Side-chain changes in a minibinder for a four-helix bundle protein

The starting design is a 93-residue minibinder that lays its beta strands and their connecting loops against the helices of its target, a four-helix bundle protein from Chloroflexota. Every structure here is a computed model, and every effect on binding is a prediction rather than a measurement.

Target sequence: MAKVRRFEELVCWQKARQLANVVHGLTSHPNFARDYKLRGQIQSAAGSAMHNIAEGGDAGTEAEFVRFLKIARRSCSEVQSQLYLALDLKYITEAELKPAYHLDDEVKRLINGLIADLQNDNQAGHSTKQTRELPASYPTTDHSSDSNETSDH

Starting design: DRAARRRRAVSVARQLRRAFGRDARIYPPPGSGPDSDDFMLSLDPSPNSFVVFDVAALASGPDAEVTFIRDGRIERAPARELLAELERLLAAR

A model of the two together, with the target as the first chain:
Amino acid sequence: MAKVRRFEELVCWQKARQLANVVHGLTSHPNFARDYKLRGQIQSAAGSAMHNIAEGGDAGTEAEFVRFLKIARRSCSEVQSQLYLALDLKYITEAELKPAYHLDDEVKRLINGLIADLQNDNQAGHSTKQTRELPASYPTTDHSSDSNETSDH
Amino acid sequence: DRAARRRRAVSVARQLRRAFGRDARIYPPPGSGPDSDDFMLSLDPSPNSFVVFDVAALASGPDAEVTFIRDGRIERAPARELLAELERLLAAR
Repeated sequence: MAKVRRFEELVCWQKARQLANVVHGLTSHPNFARDYKLRGQIQSAAGSAMHNIAEGGDAGTEAEFVRFLKIARRSCSEVQSQLYLALDLKYITEAELKPAYHLDDEVKRLINGLIADLQNDNQAGHSTKQTRELPASYPTTDHSSDSNETSDH
Repeated sequence: DRAARRRRAVSVARQLRRAFGRDARIYPPPGSGPDSDDFMLSLDPSPNSFVVFDVAALASGPDAEVTFIRDGRIERAPARELLAELERLLAAR
């Protein structure tokens, strides 16, 4: 069965979509919703992460794909910064910040993995957008917790 | 006490990593120090199914409220309900 590469198949896009939905849910809290400026900024940053992954997936070359992915990654960092401001302003709780921030981190890690894969294949001088299945993107364990049971030594 | 809470969270995290294997990833929460007893765990048992939660909250007892992400939504439920969902995801693998 032939695989057709579409941006919807990208795990980083799927998680960026979930992040955008989480951000929209958080900004619906009454105190957050009344701060039109911050609400607009964080919704725009989350949408930009999702949108730029999709545009990169359809860009036609791996170099353009990487360029869009770098923009998406910067937008993810913007969301993380804005989540801290929302916490400080009491628009969201720490219990809400933690999972949203970590979902954003996972989007960033998936984007980084995809950039690395694209740059390695681009060294072969061949575009793989339409001719190669992208590897399954899993977050790495290099950010393992400080748990005593990890092998971080 | 805090040491006991940390021990329970570590035990739960180990069990989840064993059960889910590569589908489970553990992160420190934002702003945590080296002595934090909070762990965030991400599960993606399929490409379109993501669950993210605080392991320490899950380990605090069956009636403890856990704030988590499922399918792009922030949800709140007692730990026993999240555990039942995790068991369902395991059985579906």

Binder residues M40, V52, I69 and I74 cover a patch formed by target V22, K98, P99, H102 and L103. Around it, binder Y27 rests on target H102, E106 and R109, and binder F50 lies against target K15 and Q18. Salt bridges reach target K15, E96, K98 and E106. Each candidate alters one binder residue and is compared with the working design, the best sequence so far.

The first candidate changes I to W at position 69, where isoleucine nestles against target V22, P99 and L103. Swap in tryptophan and the design is predicted to be a far weaker binder. No reliable bound arrangement emerges, so there are no new contacts to inspect. The double ring is probably too large for the space.

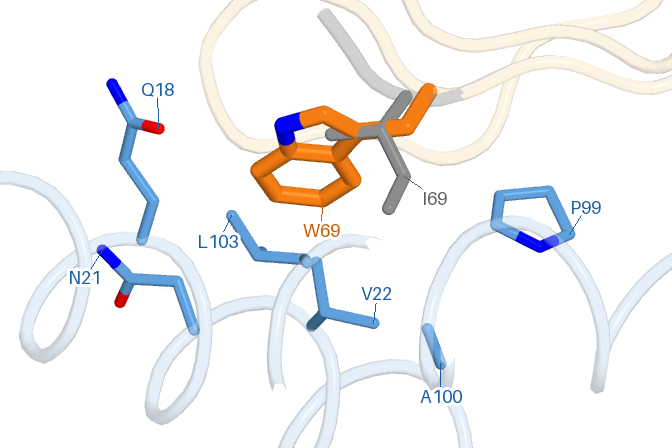
I to W at position 69, with the old side chain in gray, the new one in orange and target residues, including V22, P99 and L103, in blue. Here and below, any dashes link polar atoms that lie close in one sampled model; the description keeps to bonds found in a majority of the models.

The next candidate changes F to E at position 50, removing the ring that lies against target K15 and Q18. Relative to the working design, this makes the modelled interaction weaker. Glutamate forms a salt bridge with K15, but the binder shifts and this position loses Q18. The new charge pair may not repay the lost contact and the cost of drawing a carboxylate out of water.

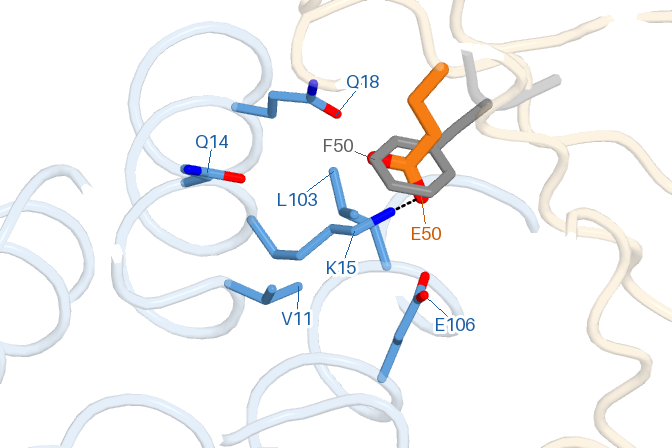
F to E at position 50, with target residues including K15 and Q18.

Changing I to E at position 74 replaces a strand residue that rests on target V22. With glutamate, the predicted hold on the target loosens sharply. The binder can no longer be placed with confidence, plausibly because a charge is poorly tolerated against nonpolar valine.

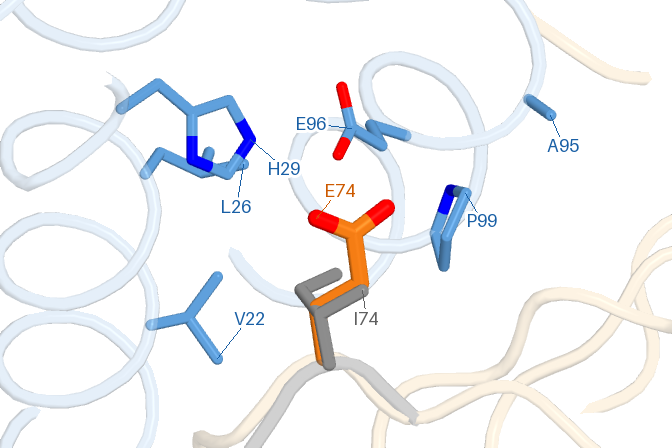
I to E at position 74, overlaid on the earlier pose, with target residues including V22, L26 and E96.

The change of D to E at position 38 lengthens a loop side chain that forms a salt bridge with target K98. As a result, computed affinity is neither appreciably gained nor lost. Glutamate keeps the bridge, while binder D54 loses its own to the same lysine. Either acid seems to serve, and the starting sequence remains the working design.

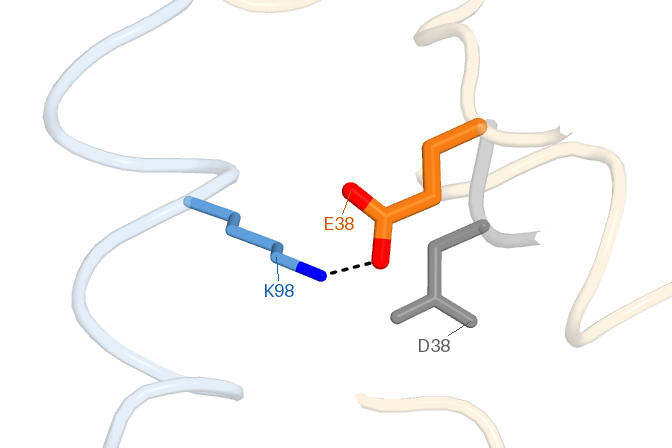
D to E at position 38, with target K98.

Next comes R to V at position 14, in the binder's first helix, where arginine has no lasting contact with the target. Set against the working design, this candidate is predicted to bind better. Valine has no steady contact either, but the binder resettles: its R25 now packs against target E106, and its D44 moves away from that like charge. The benefit appears indirect, and the contacts do not establish its cause. V14 is carried forward.

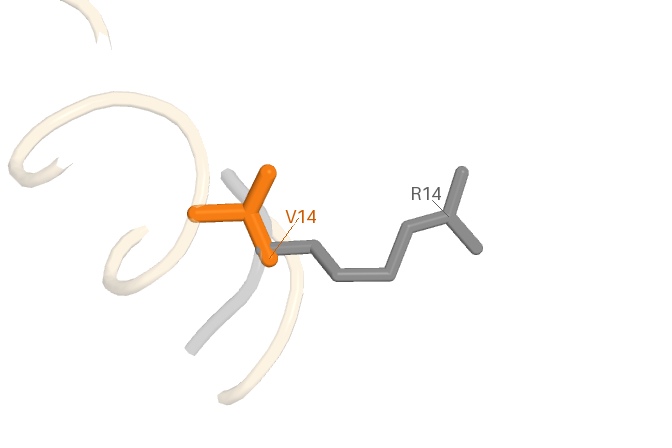
R to V at position 14, with the earlier binder overlaid on the new pose and no target residue near enough to show.

Changing R to Y at position 25 replaces an arginine that forms a salt bridge with target E106 and lies against the like-charged target R109. Put tyrosine there and the expected result is a much weaker binder. In the shifted complex, it hydrogen-bonds to the backbone of target R132 and touches target E133 and L134. These contacts seem a poor substitute for the charge pair on the helix.

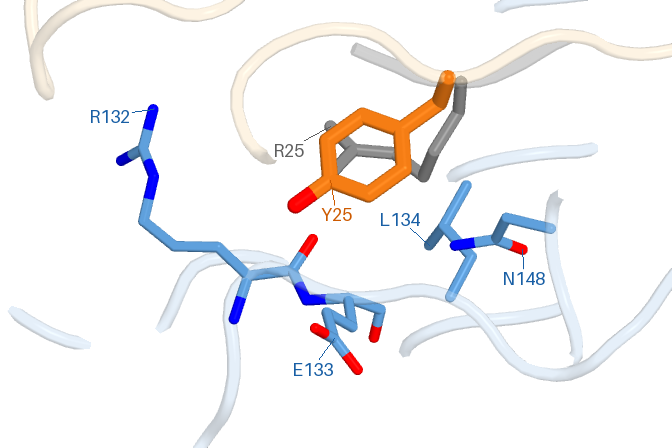
R to Y at position 25, with target residues including R132, E133 and L134.

The following candidate changes D to M at position 71, a loop residue that only grazes target Q18. Compared with the working design, the predicted interaction is far weaker. Methionine also just brushes Q18, so direct contact explains little. Aspartate often stabilizes tight turns, and here it may shape the loop beside binder G72, whose backbone hydrogen-bonds to that of target V22.

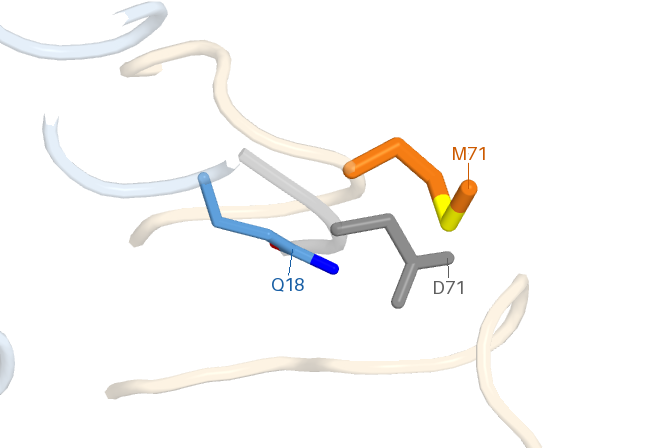
D to M at position 71, with target Q18.

Another candidate changes D to S at position 71, again replacing the aspartate at the edge of target Q18. With serine, the modelled hold loosens, though less than with methionine. Serine makes no steady target contact, and binder P29 and F50 slip off target K98 and E106, respectively. A small polar residue may preserve part of aspartate's role in the loop.

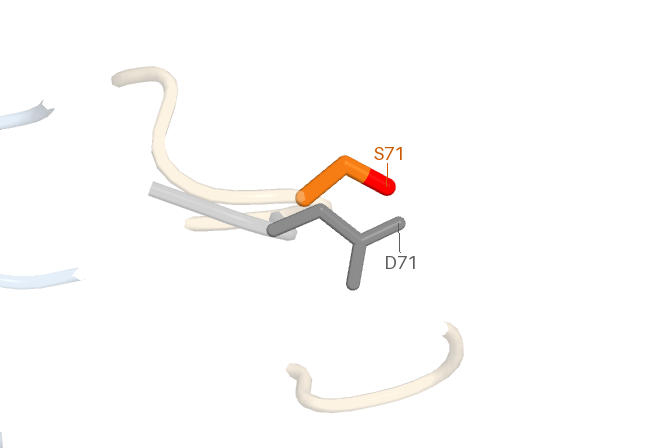
D to S at position 71, with no target residue near enough to show.

Changing I to Y at position 69 returns to the isoleucine seated against target V22, P99 and L103. As a result, a great deal of predicted affinity is lost. Tyrosine hydrogen-bonds to target Q18 and still touches V22 and L103, but it leaves P99, and the backbone bond between binder G72 and target V22 disappears. As with tryptophan, a bulky ring probably prevents close seating.

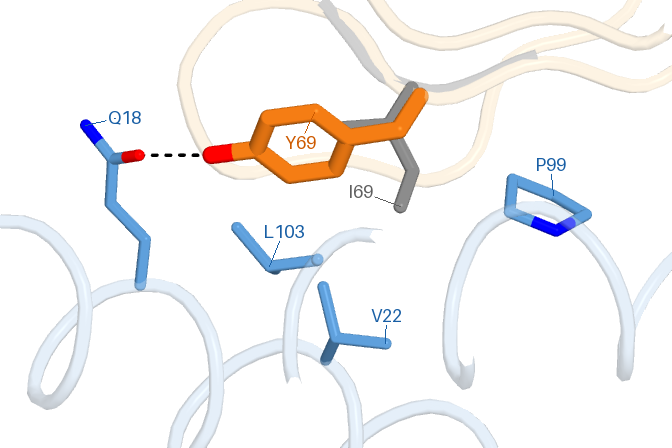
I to Y at position 69, with target Q18, V22, P99 and L103.

The next change is M to T at position 40, where methionine stretches across target K98, P99 and H102. Against the working design, its computed binding is far worse. Threonine touches only H102. A short, branched side chain apparently cannot cover the surface that flexible methionine does.

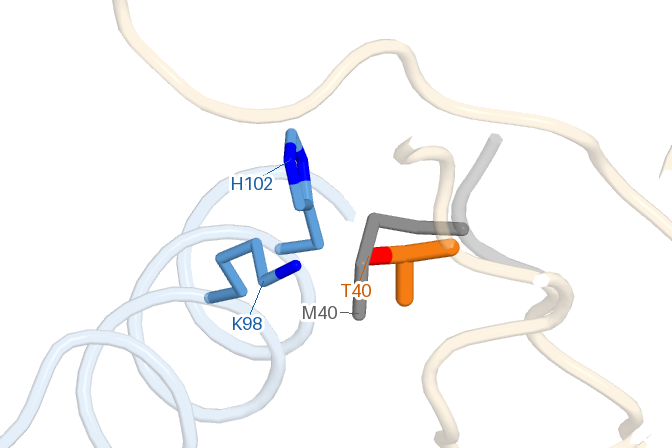
M to T at position 40, with target H102.

On the neighboring strand, V to Q at position 52 replaces a valine that sits on target P99. Swap in glutamine and the model gives a weaker binder. The new side chain skims target P99, H102, L103 and E106 without settling against any of them. Its length and polar amide likely suit this spot less well than a compact hydrocarbon.

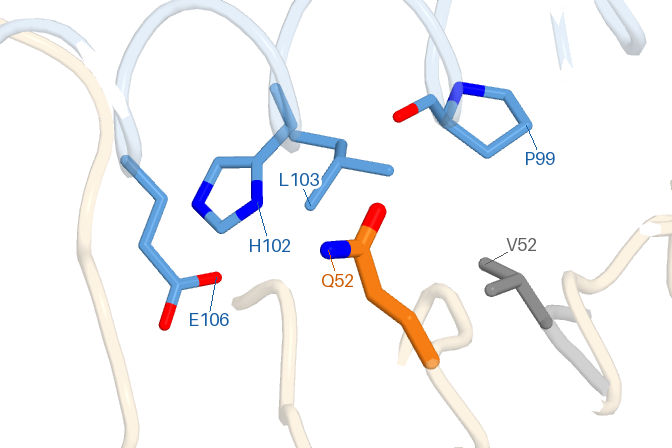
V to Q at position 52, with target P99, H102, L103 and E106.

Changing L to F at position 41 alters a strand residue with no persistent target contact. Relative to the working design, this weakens the predicted interaction. Phenylalanine also stays off the target, but binder Y27 loses its hydrogen bond to target E106, and binder P30 leaves target K98. The larger residue may disturb the binder's own packing and so distort its binding face.

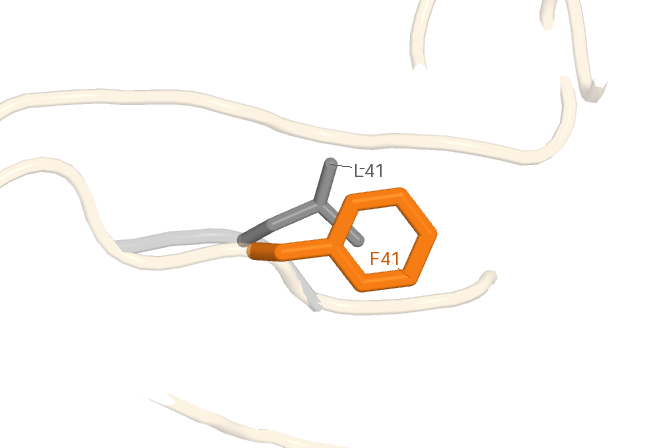
L to F at position 41, with no target residue near enough to show.

The next candidate changes F to T at position 50, where the ring now contacts target K15, Q18, L103 and E106. With threonine, the predicted hold tightens. It hydrogen-bonds to K15 and Q18, and the shifted binder brings its N48 against target Q14. Unlike glutamate, threonine is small and neutral, which may let it engage these polar partners at little cost. T50 joins V14 in the working design.

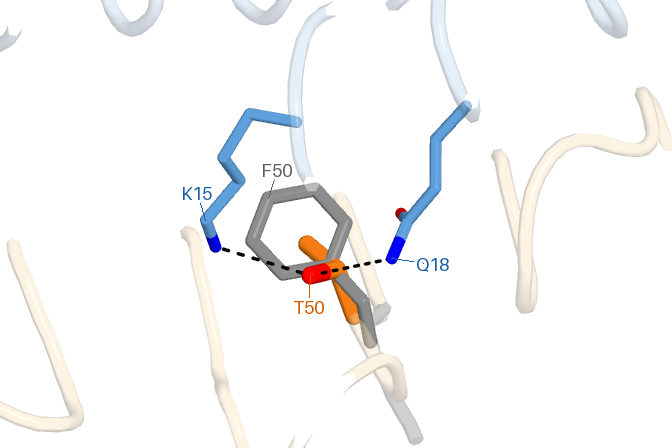
F to T at position 50, with target K15 and Q18.

Changing Y to G at position 27 removes a ring that now leans on target H102 and R109. As a result, computed affinity is gained. Glycine scarcely reaches H102, so the contacts do not explain the gain. Perhaps removing bulk lets the surrounding sheet settle more comfortably. G27 is carried forward with V14 and T50.

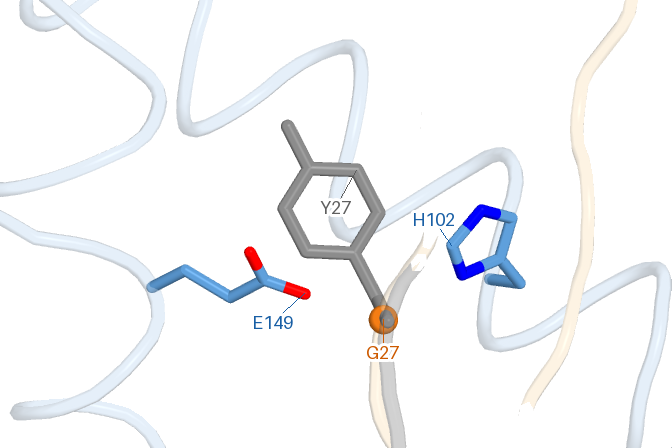
Y to G at position 27, with target H102 and E149.

The change of P to I at position 30 replaces a loop proline lying against target L97, K98 and Y101. Weighed against the working design, this candidate is predicted to bind worse. Isoleucine keeps K98 and Y101 but trades L97 for target H102, and binder S42 loses its hydrogen bond to target E106. Proline's rigid ring may help hold the loop in register.

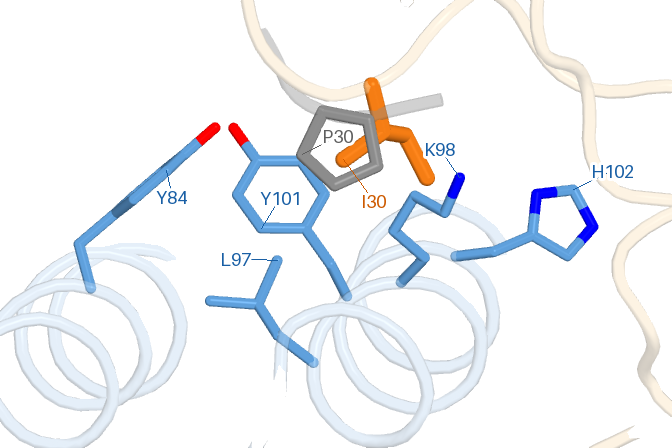
P to I at position 30, with target residues including L97, K98, Y101 and H102.

Changing R to V at position 22 replaces a loop arginine in faint contact with target T140. Put valine in its place and the design is expected to be a weaker binder. Valine has no steady partner on the target, and binder R25 no longer packs against target E106. The effect is probably indirect, perhaps through the shape of the loop.

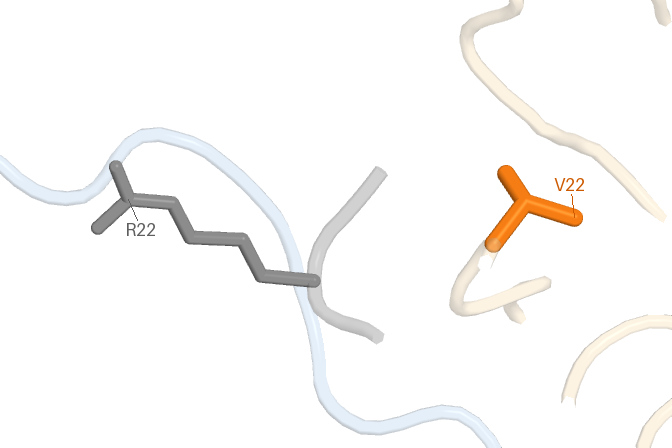
R to V at position 22, with no target residue near enough to show.

The best design overall combines R to V at position 14, Y to G at position 27 and F to T at position 50. It is predicted to bind far better than the start, and its interface is modelled with confidence.

Final design: DRAARRRRAVSVAVQLRRAFGRDARIGPPPGSGPDSDDFMLSLDPSPNSTVVFDVAALASGPDAEVTFIRDGRIERAPARELLAELERLLAAR

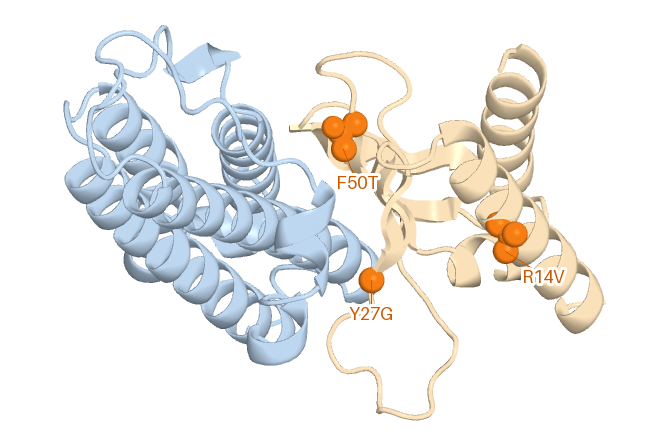
The final complex, with the target in pale blue, the binder in pale orange and the side chains that differ from the start as orange spheres.

For this target, the predictions favor a closely fitted nonpolar center: a long, flexible M40 across target K98, P99 and H102, a compact V52 on target P99, and aliphatic I69 and I74 around target V22, beside the backbone hydrogen bond from binder G72. At the rim they favor a positive residue at binder position 25 for target E106, and a small, neutral hydrogen-bonding residue at position 50 for target K15. The best design also retains salt bridges from its D44, D54 and R76 to target K15, K98 and E96, respectively, though no candidate changes those positions.

Elsewhere in the binder, the predictions prefer valine at 14, glycine at 27 and proline at 30. They also favor keeping R22, L41 and D71, despite their having little or no target contact. They argue against large aromatic rings at 69, a shorter polar residue at 40, a longer polar one at 52, and negative charge at 50 or 74.